Sequence edits in a nanobody against 2-iminobutanoate/2-iminopropanoate deaminase

The target, a 2-iminobutanoate/2-iminopropanoate deaminase from Pseudomonadota: MTTPHLSPSLRADNLVFTSGQLAFDETGVINGDIGEQTRVVIARLQQVLRPHGLDLQDIVKTTVFITNSDDFLAFNEAYAQAFGAHKPTRSTVIAGLAATNALVEIEAIAQVRI

The starting nanobody: EVQLVESGGGLVQPGGSLTLSCAASGSPISIYIMAWYRQAPGKKRELVAGISKRDKTHYMDSVKGRFTISRDNAKNSVYLQMNSLRAEDTAVYYCAAILIAPDPSEYEYWGQGTLVTVSS

Structure prediction before any mutation:
């Protein structure tokens, strides 16, 4: 009955920091290939930013964790489709992830519109 | 830095086959993710197929089962076998060599492209 000790997002000055997003579906399960998971992760980033009045175009930095470098091309194609013409600064890192079946995790920093 | 030259494009009838080649120089291709992209008139450049340093392949859905990417590190070359060609496959095809890096413009190298036309 313990919730994780984290906030989905926090505002500090004119920046909003998000927790890393994973591709959980509505049943709490992660499924799908890297492309499907990337689309879900970015949709969840969008959801976390919405209470702050922000959207994907307000993201200035992403940090991307993928579990396998073999997935980079498919990851990058799904990521590019979701962000369109907007290109945040980005780090892409190969790392193990704590959630079962997770192939990708993305955290973001967004800028508040003044 | 790596230099890439594509060849093998041309005119082919629907249902036909072509093999595209990408010859690399200046750097061994073994250190890159290698990919084929294409750009049809009026459309954005799109990933067609990719092959990782460990030979894991990735294909766009519309070419799965018809196209095969391969690499030969000894010949420093990458290939795209295209079978069962359709009119929608008409495009300029580009070979790319990619390192995962903070700035893709410094670590992403492109060939000049080779035209594939599928028409009767």
């Amino acid at each position: 009955m313990t919730t994780p000790h984290l906030s989905p997002s926090l505002r500090a000055d004119n920046l909003v920091f998000t927790s890393g997003q994973l591709a959980f579906d509505e049943t709490g399960v992660i499924n799908g290939d890297i492309g499907e998971q990337t689309r879900v992760v970015i949709a969840r980033l969008q959801q976390v930013l919405r209470p702050h009045g922000l959207d994907l175009q307000d993201i200035v930095k992403t940090t991307v964790f993928i579990t396998n470098s073999d997935d980079f091309l498919a990851f990058n194609e799904a990521y590019a489709q979701a962000f369109g013409a907007h290109k945040p600064t980005r780090s892409t890192v190969i790392a193990g992830l704590a959630a079962t079946n997770a192939l990708v995790e993305i955290e973001a920093i967004a800028q508040v519109r003044i | 830095e790596v230099q890439l030259v594509e060849s093998g494009g041309g005119l082919v009838q629907p249902g036909g086959s072509l093999t595209l080649s990408c010859a690399a120089s200046g750097s061994p291709i073994s250190i890159y993710i290698m990919a084929w992209y294409r750009q049809a008139p009026g459309k954005k450049r799109e990933l067609v197929a990719g092959i990782s340093k460990r030979d894991k392949t990735h294909y766009m859905d519309s070419v799965k089962g018809r196209f095969t990417i391969s690499r030969d590190n000894a010949k420093n070359s990458v290939y795209l076998q295209m079978n069962s060609l359709r009119a929608e496959d008409t495009a300029v095809y580009y070979c790319a060599a990619i390192l995962i890096a903070p700035d893709p413009s410094e670590y992403e190298y492109w060939g000049q492209g080779t035209l594939v036309t599928v028409s009767s």

The site on the target has a helical part, with nonpolar Phe72, Leu73 and Ala74 between acidic Asp70 and Glu77, and a strand running from Arg90 to Ile94. At the start, binder Ile33 in CDR1 and Ile98 and Ile100 in CDR3 gather around target Phe72, while Ser52, Arg54 and Lys56 in CDR2 meet target Asp70.

All structures and outcomes here are computed, and none has been checked by experiment. Each trial edits the running best, and its edits carry forward only if predicted binding improves.

Trial 1. Computed for Lys56Arg and Asp103Ser: weaker binding to the target. Binder Lys56 rests against target Asp70 and forms a salt bridge with Asp71, whereas Asp103 in CDR3 has no stable partner. The variant cannot be placed reliably, and since arginine keeps the positive charge, the contacts offer no clear explanation.

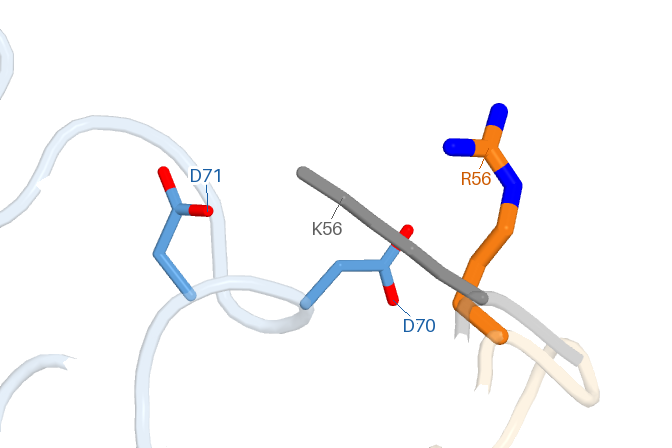
Lys56Arg beside target Asp70 and Asp71, with the old side chain gray, the new one orange and target residues blue. These views use one predicted model apiece and draw its polar contacts as dashes; the description keeps to bonds found in a majority of the models.

Trial 2. The predicted verdict on Ser52Arg, Ile98Phe and Ile100Trp is worse binding. Binder Ser52 hydrogen-bonds to target Asp70, and both isoleucines touch target Phe72. All three replacements are larger, so crowding is plausible, but the variant's position is too uncertain to show it.

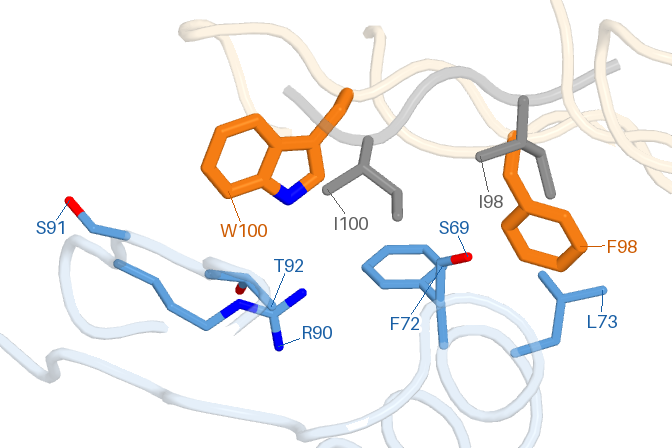
Ile100Trp and Ile98Phe near target Phe72, Leu73 and Arg90 to Thr92.

Trial 3. When Ile100Leu and Glu108Trp enter the running best, predicted binding improves. Binder Leu100 keeps the contact with target Phe72 and also reaches Ile94. Further along CDR3, Trp108 lies against target Phe72, where the glutamate had no lasting contact. Fuller nonpolar cover for that ring probably helps, and both edits carry forward.

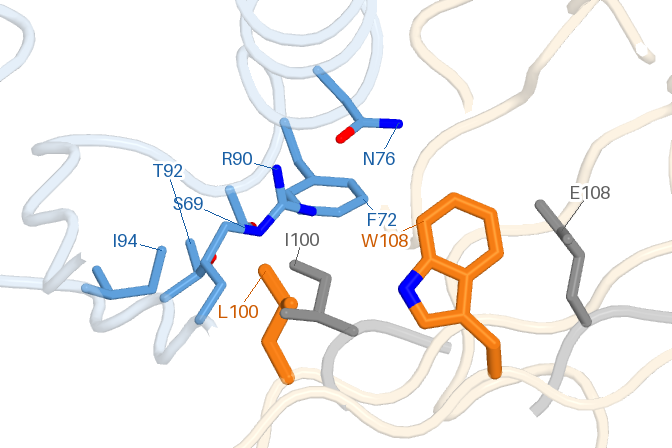
Ile100Leu and Glu108Trp with target Phe72, Asn76 and Ile94.

Trial 4. With Gly50Val and Arg54Lys, modelled binding weakens sharply. In CDR2, Gly50 grazes target Leu73, and Arg54 hydrogen-bonds to target Asn68 and pairs with the charge of Asp70. No dependable complex emerges. Valine may lack room, or lysine may fail to reproduce arginine's hydrogen bonds.

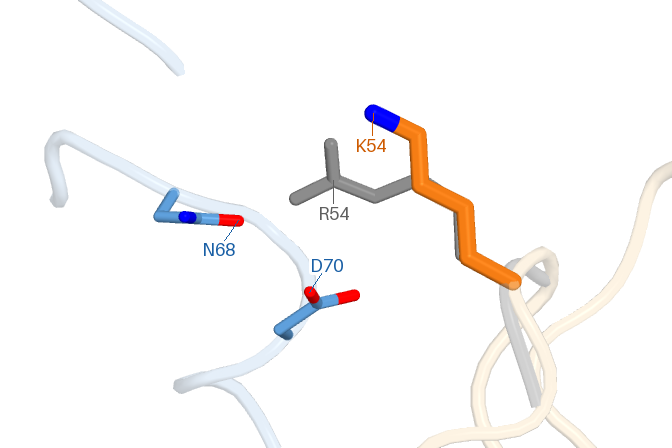
Arg54Lys, overlaid on the earlier design's pose, near target Asn68 and Asp70.

Trial 5. With Leu100Lys and Glu106Asp, the binder is expected to hold the target less firmly. Binder Lys100 still touches target Phe72 but not Ile94, and binder Ile98 leaves Phe72. In the running best, Glu106 of CDR3 lies against target Phe72, forms a salt bridge with Arg90 and hydrogen-bonds to Thr92. Aspartate keeps none of this. It has the same charge but is one carbon shorter, which suggests that reach matters.

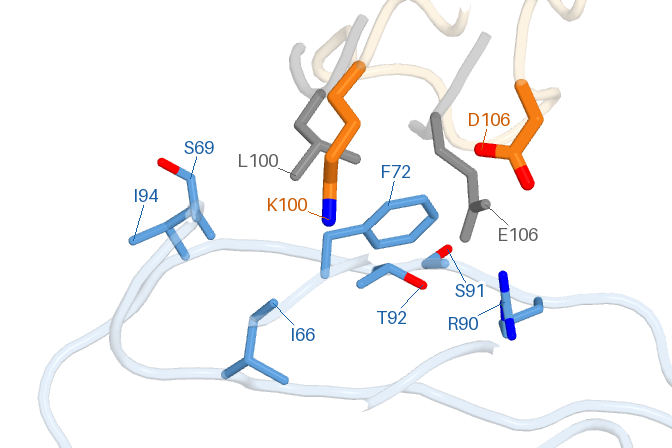
Leu100Lys and Glu106Asp among target Phe72, Arg90, Thr92 and Ile94.

Trial 6. Computed for Arg54Asn, Asp55Gly and Trp108Phe: weaker binding. The edits replace the arginine that meets target Asn68 and Asp70, a CDR2 aspartate with no regular partner, and the large ring on target Phe72. Without a trustworthy model of the variant, the loss cannot be assigned to any of them.

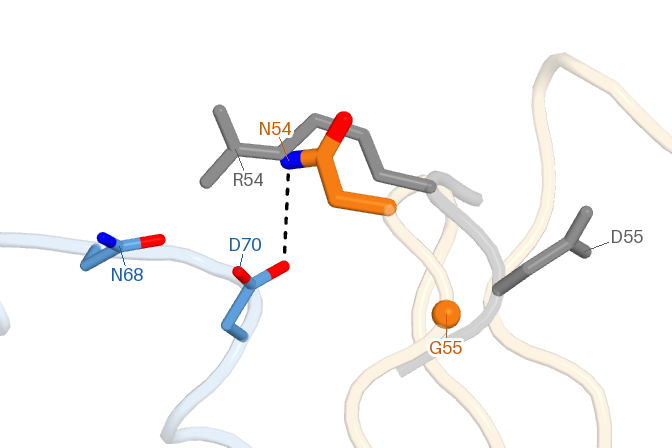
Arg54Asn and Asp55Gly near target Asn68 and Asp70.

Trial 7. The predicted verdict on Pro104Phe and Trp108Tyr is roughly steady binding. In CDR3, Pro104 only brushes target Ser91, while Phe104 settles against target Val93. Binder Tyr108, however, merely skims target Phe72 and Asn76. Target Glu77 gains a hydrogen bond from binder His58 and loses contact with binder Leu47. Gains and losses may cancel, and neither edit is kept.

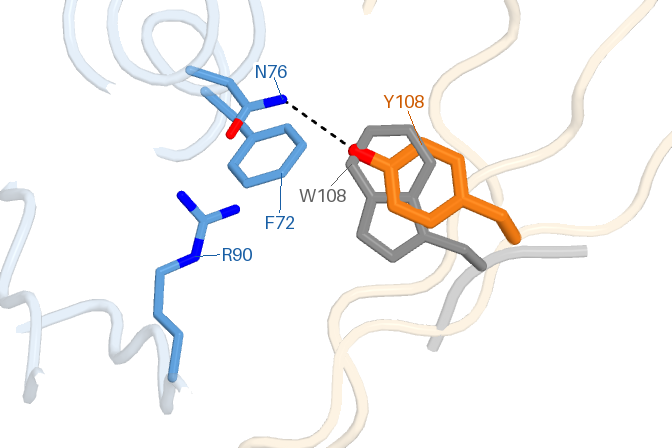
Trp108Tyr beside target Phe72, Asn76 and Arg90.

Trial 8. When Ile98Trp and Glu106Gln are introduced, predicted binding declines steeply. Both original residues touch target Phe72. Tryptophan may be too bulky there, and neutral glutamine cannot form the salt bridge to target Arg90. Both ideas remain inferences, as the variant finds no convincing placement.

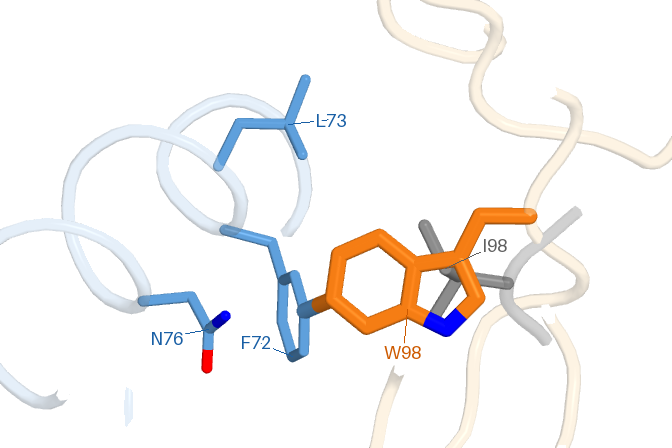
Ile98Trp with target Phe72, Leu73 and Asn76.

Trial 9. With Ile33Leu and Trp108Val, computed binding weakens greatly, and the binder's position becomes uncertain. Binder Ile33 sits against target Phe72 and Leu73, and leucine offers the same volume with different branching. Valine has much less surface than tryptophan. Either change could spoil the fit around target Phe72.

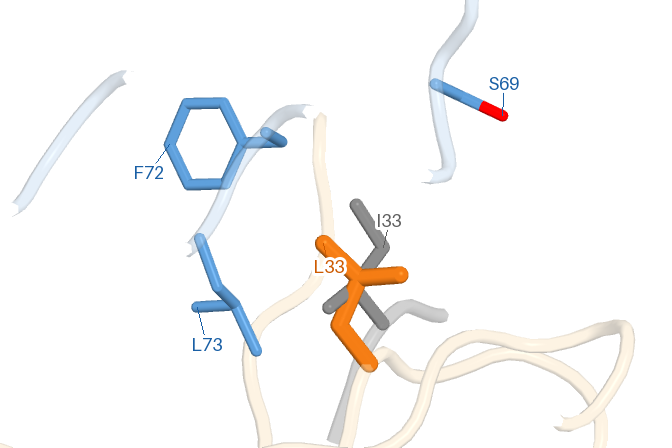
Ile33Leu near target Ser69, Phe72 and Leu73.

Trial 10. With His58Tyr, Ala101Ser and Pro104Arg, the binder is predicted to hold the target more firmly. In CDR2, His58 touches target Ala74, and the larger Tyr58 covers target Leu73 as well. Binder Arg104 lies along target Val93, and framework Met60 now meets target Glu77. Position 101 in CDR3 has no stable contact before or after. Broader packing on helix and strand is the likely benefit, and all three edits carry forward.

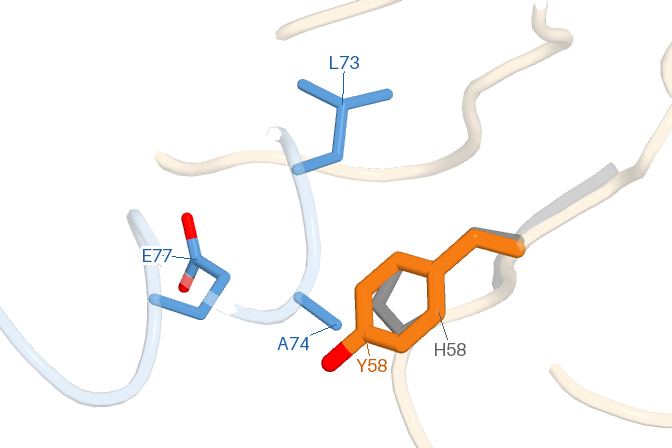
His58Tyr beside target Leu73, Ala74 and Glu77.

Trial 11. Computed for Met34Gly and Leu100Asp: much weaker binding. Binder Asp100 gives up the contact with target Phe72, and the nanobody shifts. New contacts appear, including a salt bridge from binder Asp103 to target Arg90, but binder Tyr58, Met60 and Ile98 part from target Leu73, Glu77 and Phe72, respectively. A carboxylate probably suits this nonpolar spot poorly. Position 34 in CDR1 hardly reaches target Leu73 in either form, though glycine could loosen the nanobody's core.

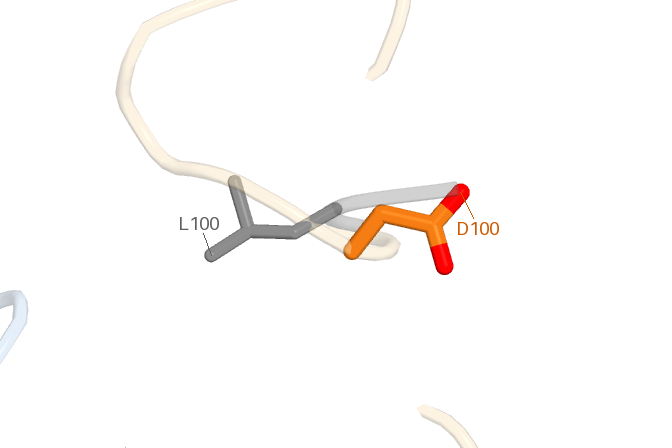
Leu100Asp, with the old binder overlaid on the new pose and no target residue near enough to draw.

Trial 12. The predicted verdict on Arg54Ser, Arg104Leu and Glu106Asn is far worse binding. Binder Ser54 trades arginine's interactions for a hydrogen bond to target Asp70, and binder Leu104 stays on target Val93. Binder Asn106 loses target Phe72, Arg90 and Thr92, while binder Tyr58 and Met60 release target Leu73 and Glu77. The short, neutral residue at 106 is the leading suspect, although it is not tested alone.

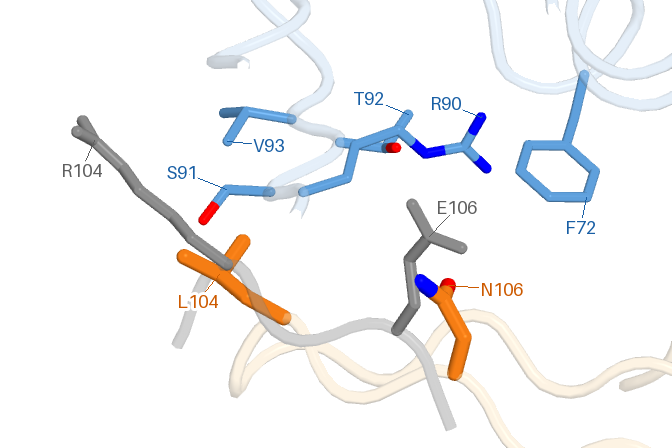
Glu106Asn and Arg104Leu with target Phe72 and Arg90 to Val93.

Trial 13. When Lys53Tyr, Lys56Asp and Leu100Lys are introduced, predicted binding falls sharply, leaving no reliable complex. Lys53 in CDR2 has only a glancing contact with target Ser69 to lose. More plausibly, binder Asp56 is repelled by target Asp70 and Asp71, and a charged lysine is a poor substitute for leucine beside target Phe72.

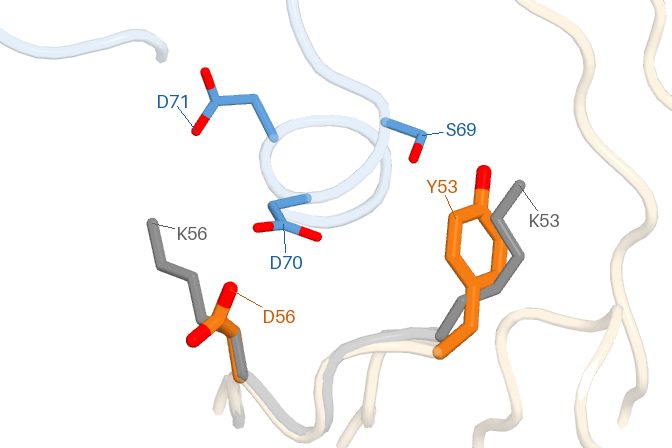
Lys53Tyr and Lys56Asp, overlaid on the earlier design's pose, near target Ser69, Asp70 and Asp71.

Trial 14. With Lys53Arg, Lys56His and Trp108Ser, modelled binding weakens greatly. Arginine keeps the charge at binder position 53, but mostly neutral histidine is a poorer partner than lysine for target Asp71, and serine cannot cover target Phe72 as tryptophan does. These are chemical guesses, because the variant's placement is unresolved.

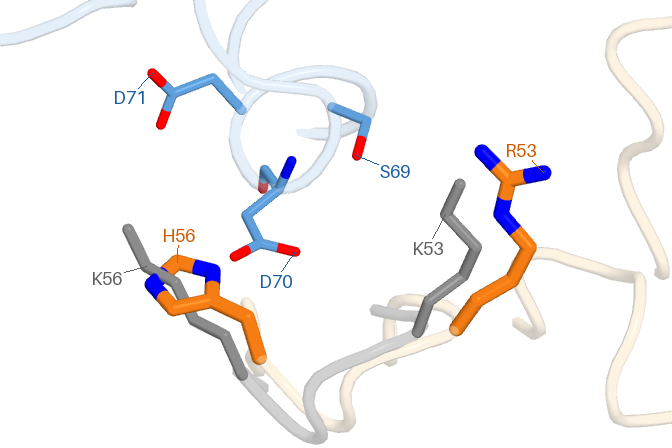
Lys56His and Lys53Arg beside target Ser69, Asp70 and Asp71.

Trial 15. With Ser52Gly and Leu100Ser, the binder is expected to grip the target less firmly. Binder Gly52 lacks the hydroxyl for bonding to target Asp70, and in a shifted pose binder residues 53, 54 and 56 make backbone hydrogen bonds to that aspartate. Binder positions 98, 100 and 106 all leave target Phe72, and binder Tyr58 leaves target Leu73. The new polar contacts apparently do not repay the lost packing.

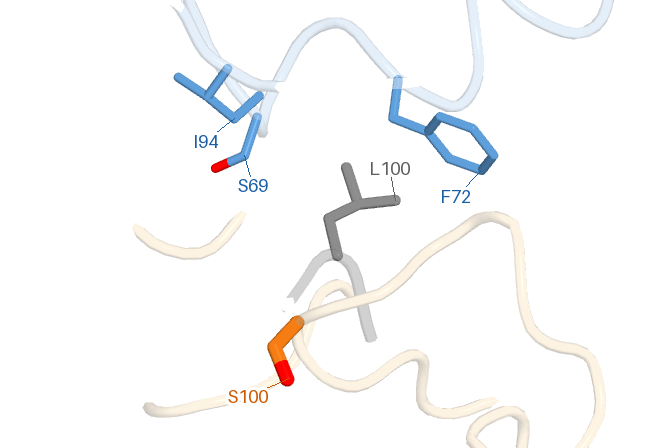
Leu100Ser near target Ser69, Phe72 and Ile94.

Trial 16. Computed for Arg54Asn and Arg104Gly: tighter binding. Binder Asn54 hydrogen-bonds to target Asp70, replacing arginine's salt bridge and its bond to target Asn68. Binder Gly104 exchanges packing against target Val93 for a backbone-to-backbone hydrogen bond with target Thr92. Glycine's flexibility may let CDR3 approach the strand. Arg54Asn also appears in the weaker variant of trial 6, so its own effect is unclear. Both edits are kept.

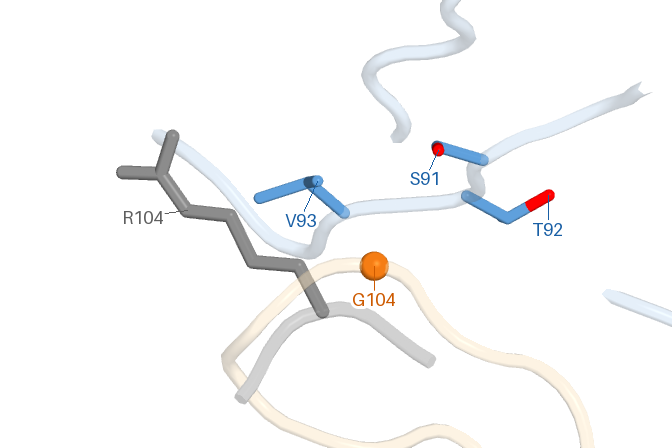
Arg104Gly beside target Ser91, Thr92 and Val93.

The overall best is the design from trial 16, predicted to bind far better than the start and modelled with a confident interface. Relative to the start it carries Arg54Asn, His58Tyr, Ile100Leu, Ala101Ser, Pro104Gly and Glu108Trp.

Its sequence: EVQLVESGGGLVQPGGSLTLSCAASGSPISIYIMAWYRQAPGKKRELVAGISKNDKTYYMDSVKGRFTISRDNAKNSVYLQMNSLRAEDTAVYYCAAILLSPDGSEYWYWGQGTLVTVSS

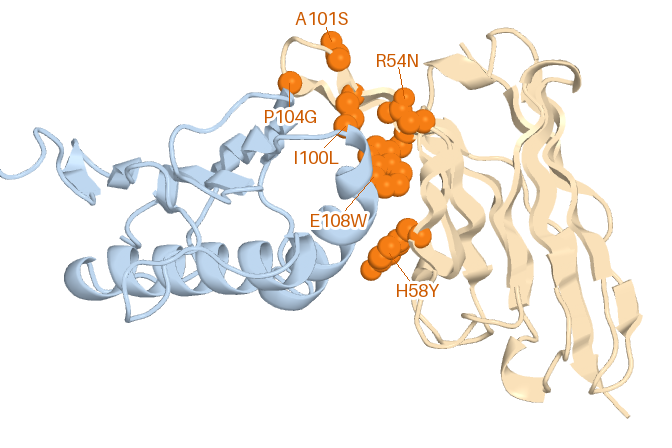
The whole final complex, with the target pale blue, the binder pale orange and side chains that differ from the start as orange spheres.

Every trial combines edits, so preferences at single positions are inferred. Above all, the predictions favor a fitted nonpolar surround for target Phe72, made of binder Ile33, Ile98, Leu100 and the broad ring of Trp108. Along the target strand, they favor binder Glu106, with the length and charge to engage target Arg90 and Thr92. Binder position 104 accepts varied residues, with glycine allowing a backbone bond. Along the target helix, they favor binder Tyr58 over target Leu73 and Ala74, framework Leu47 and Met60 against target Glu77, and polar or positive partners for target Asp70 in binder Ser52, Asn54 and Lys56.

The predictions disfavor binders with charged or small polar residues at 100, aromatic bulk at 98, a shorter or neutral residue at 106, a small one at 108, or a replacement for Lys56. Even edits that preserve charge or size appear in designs predicted to be weaker, so shape and reach deserve as much attention as chemical class.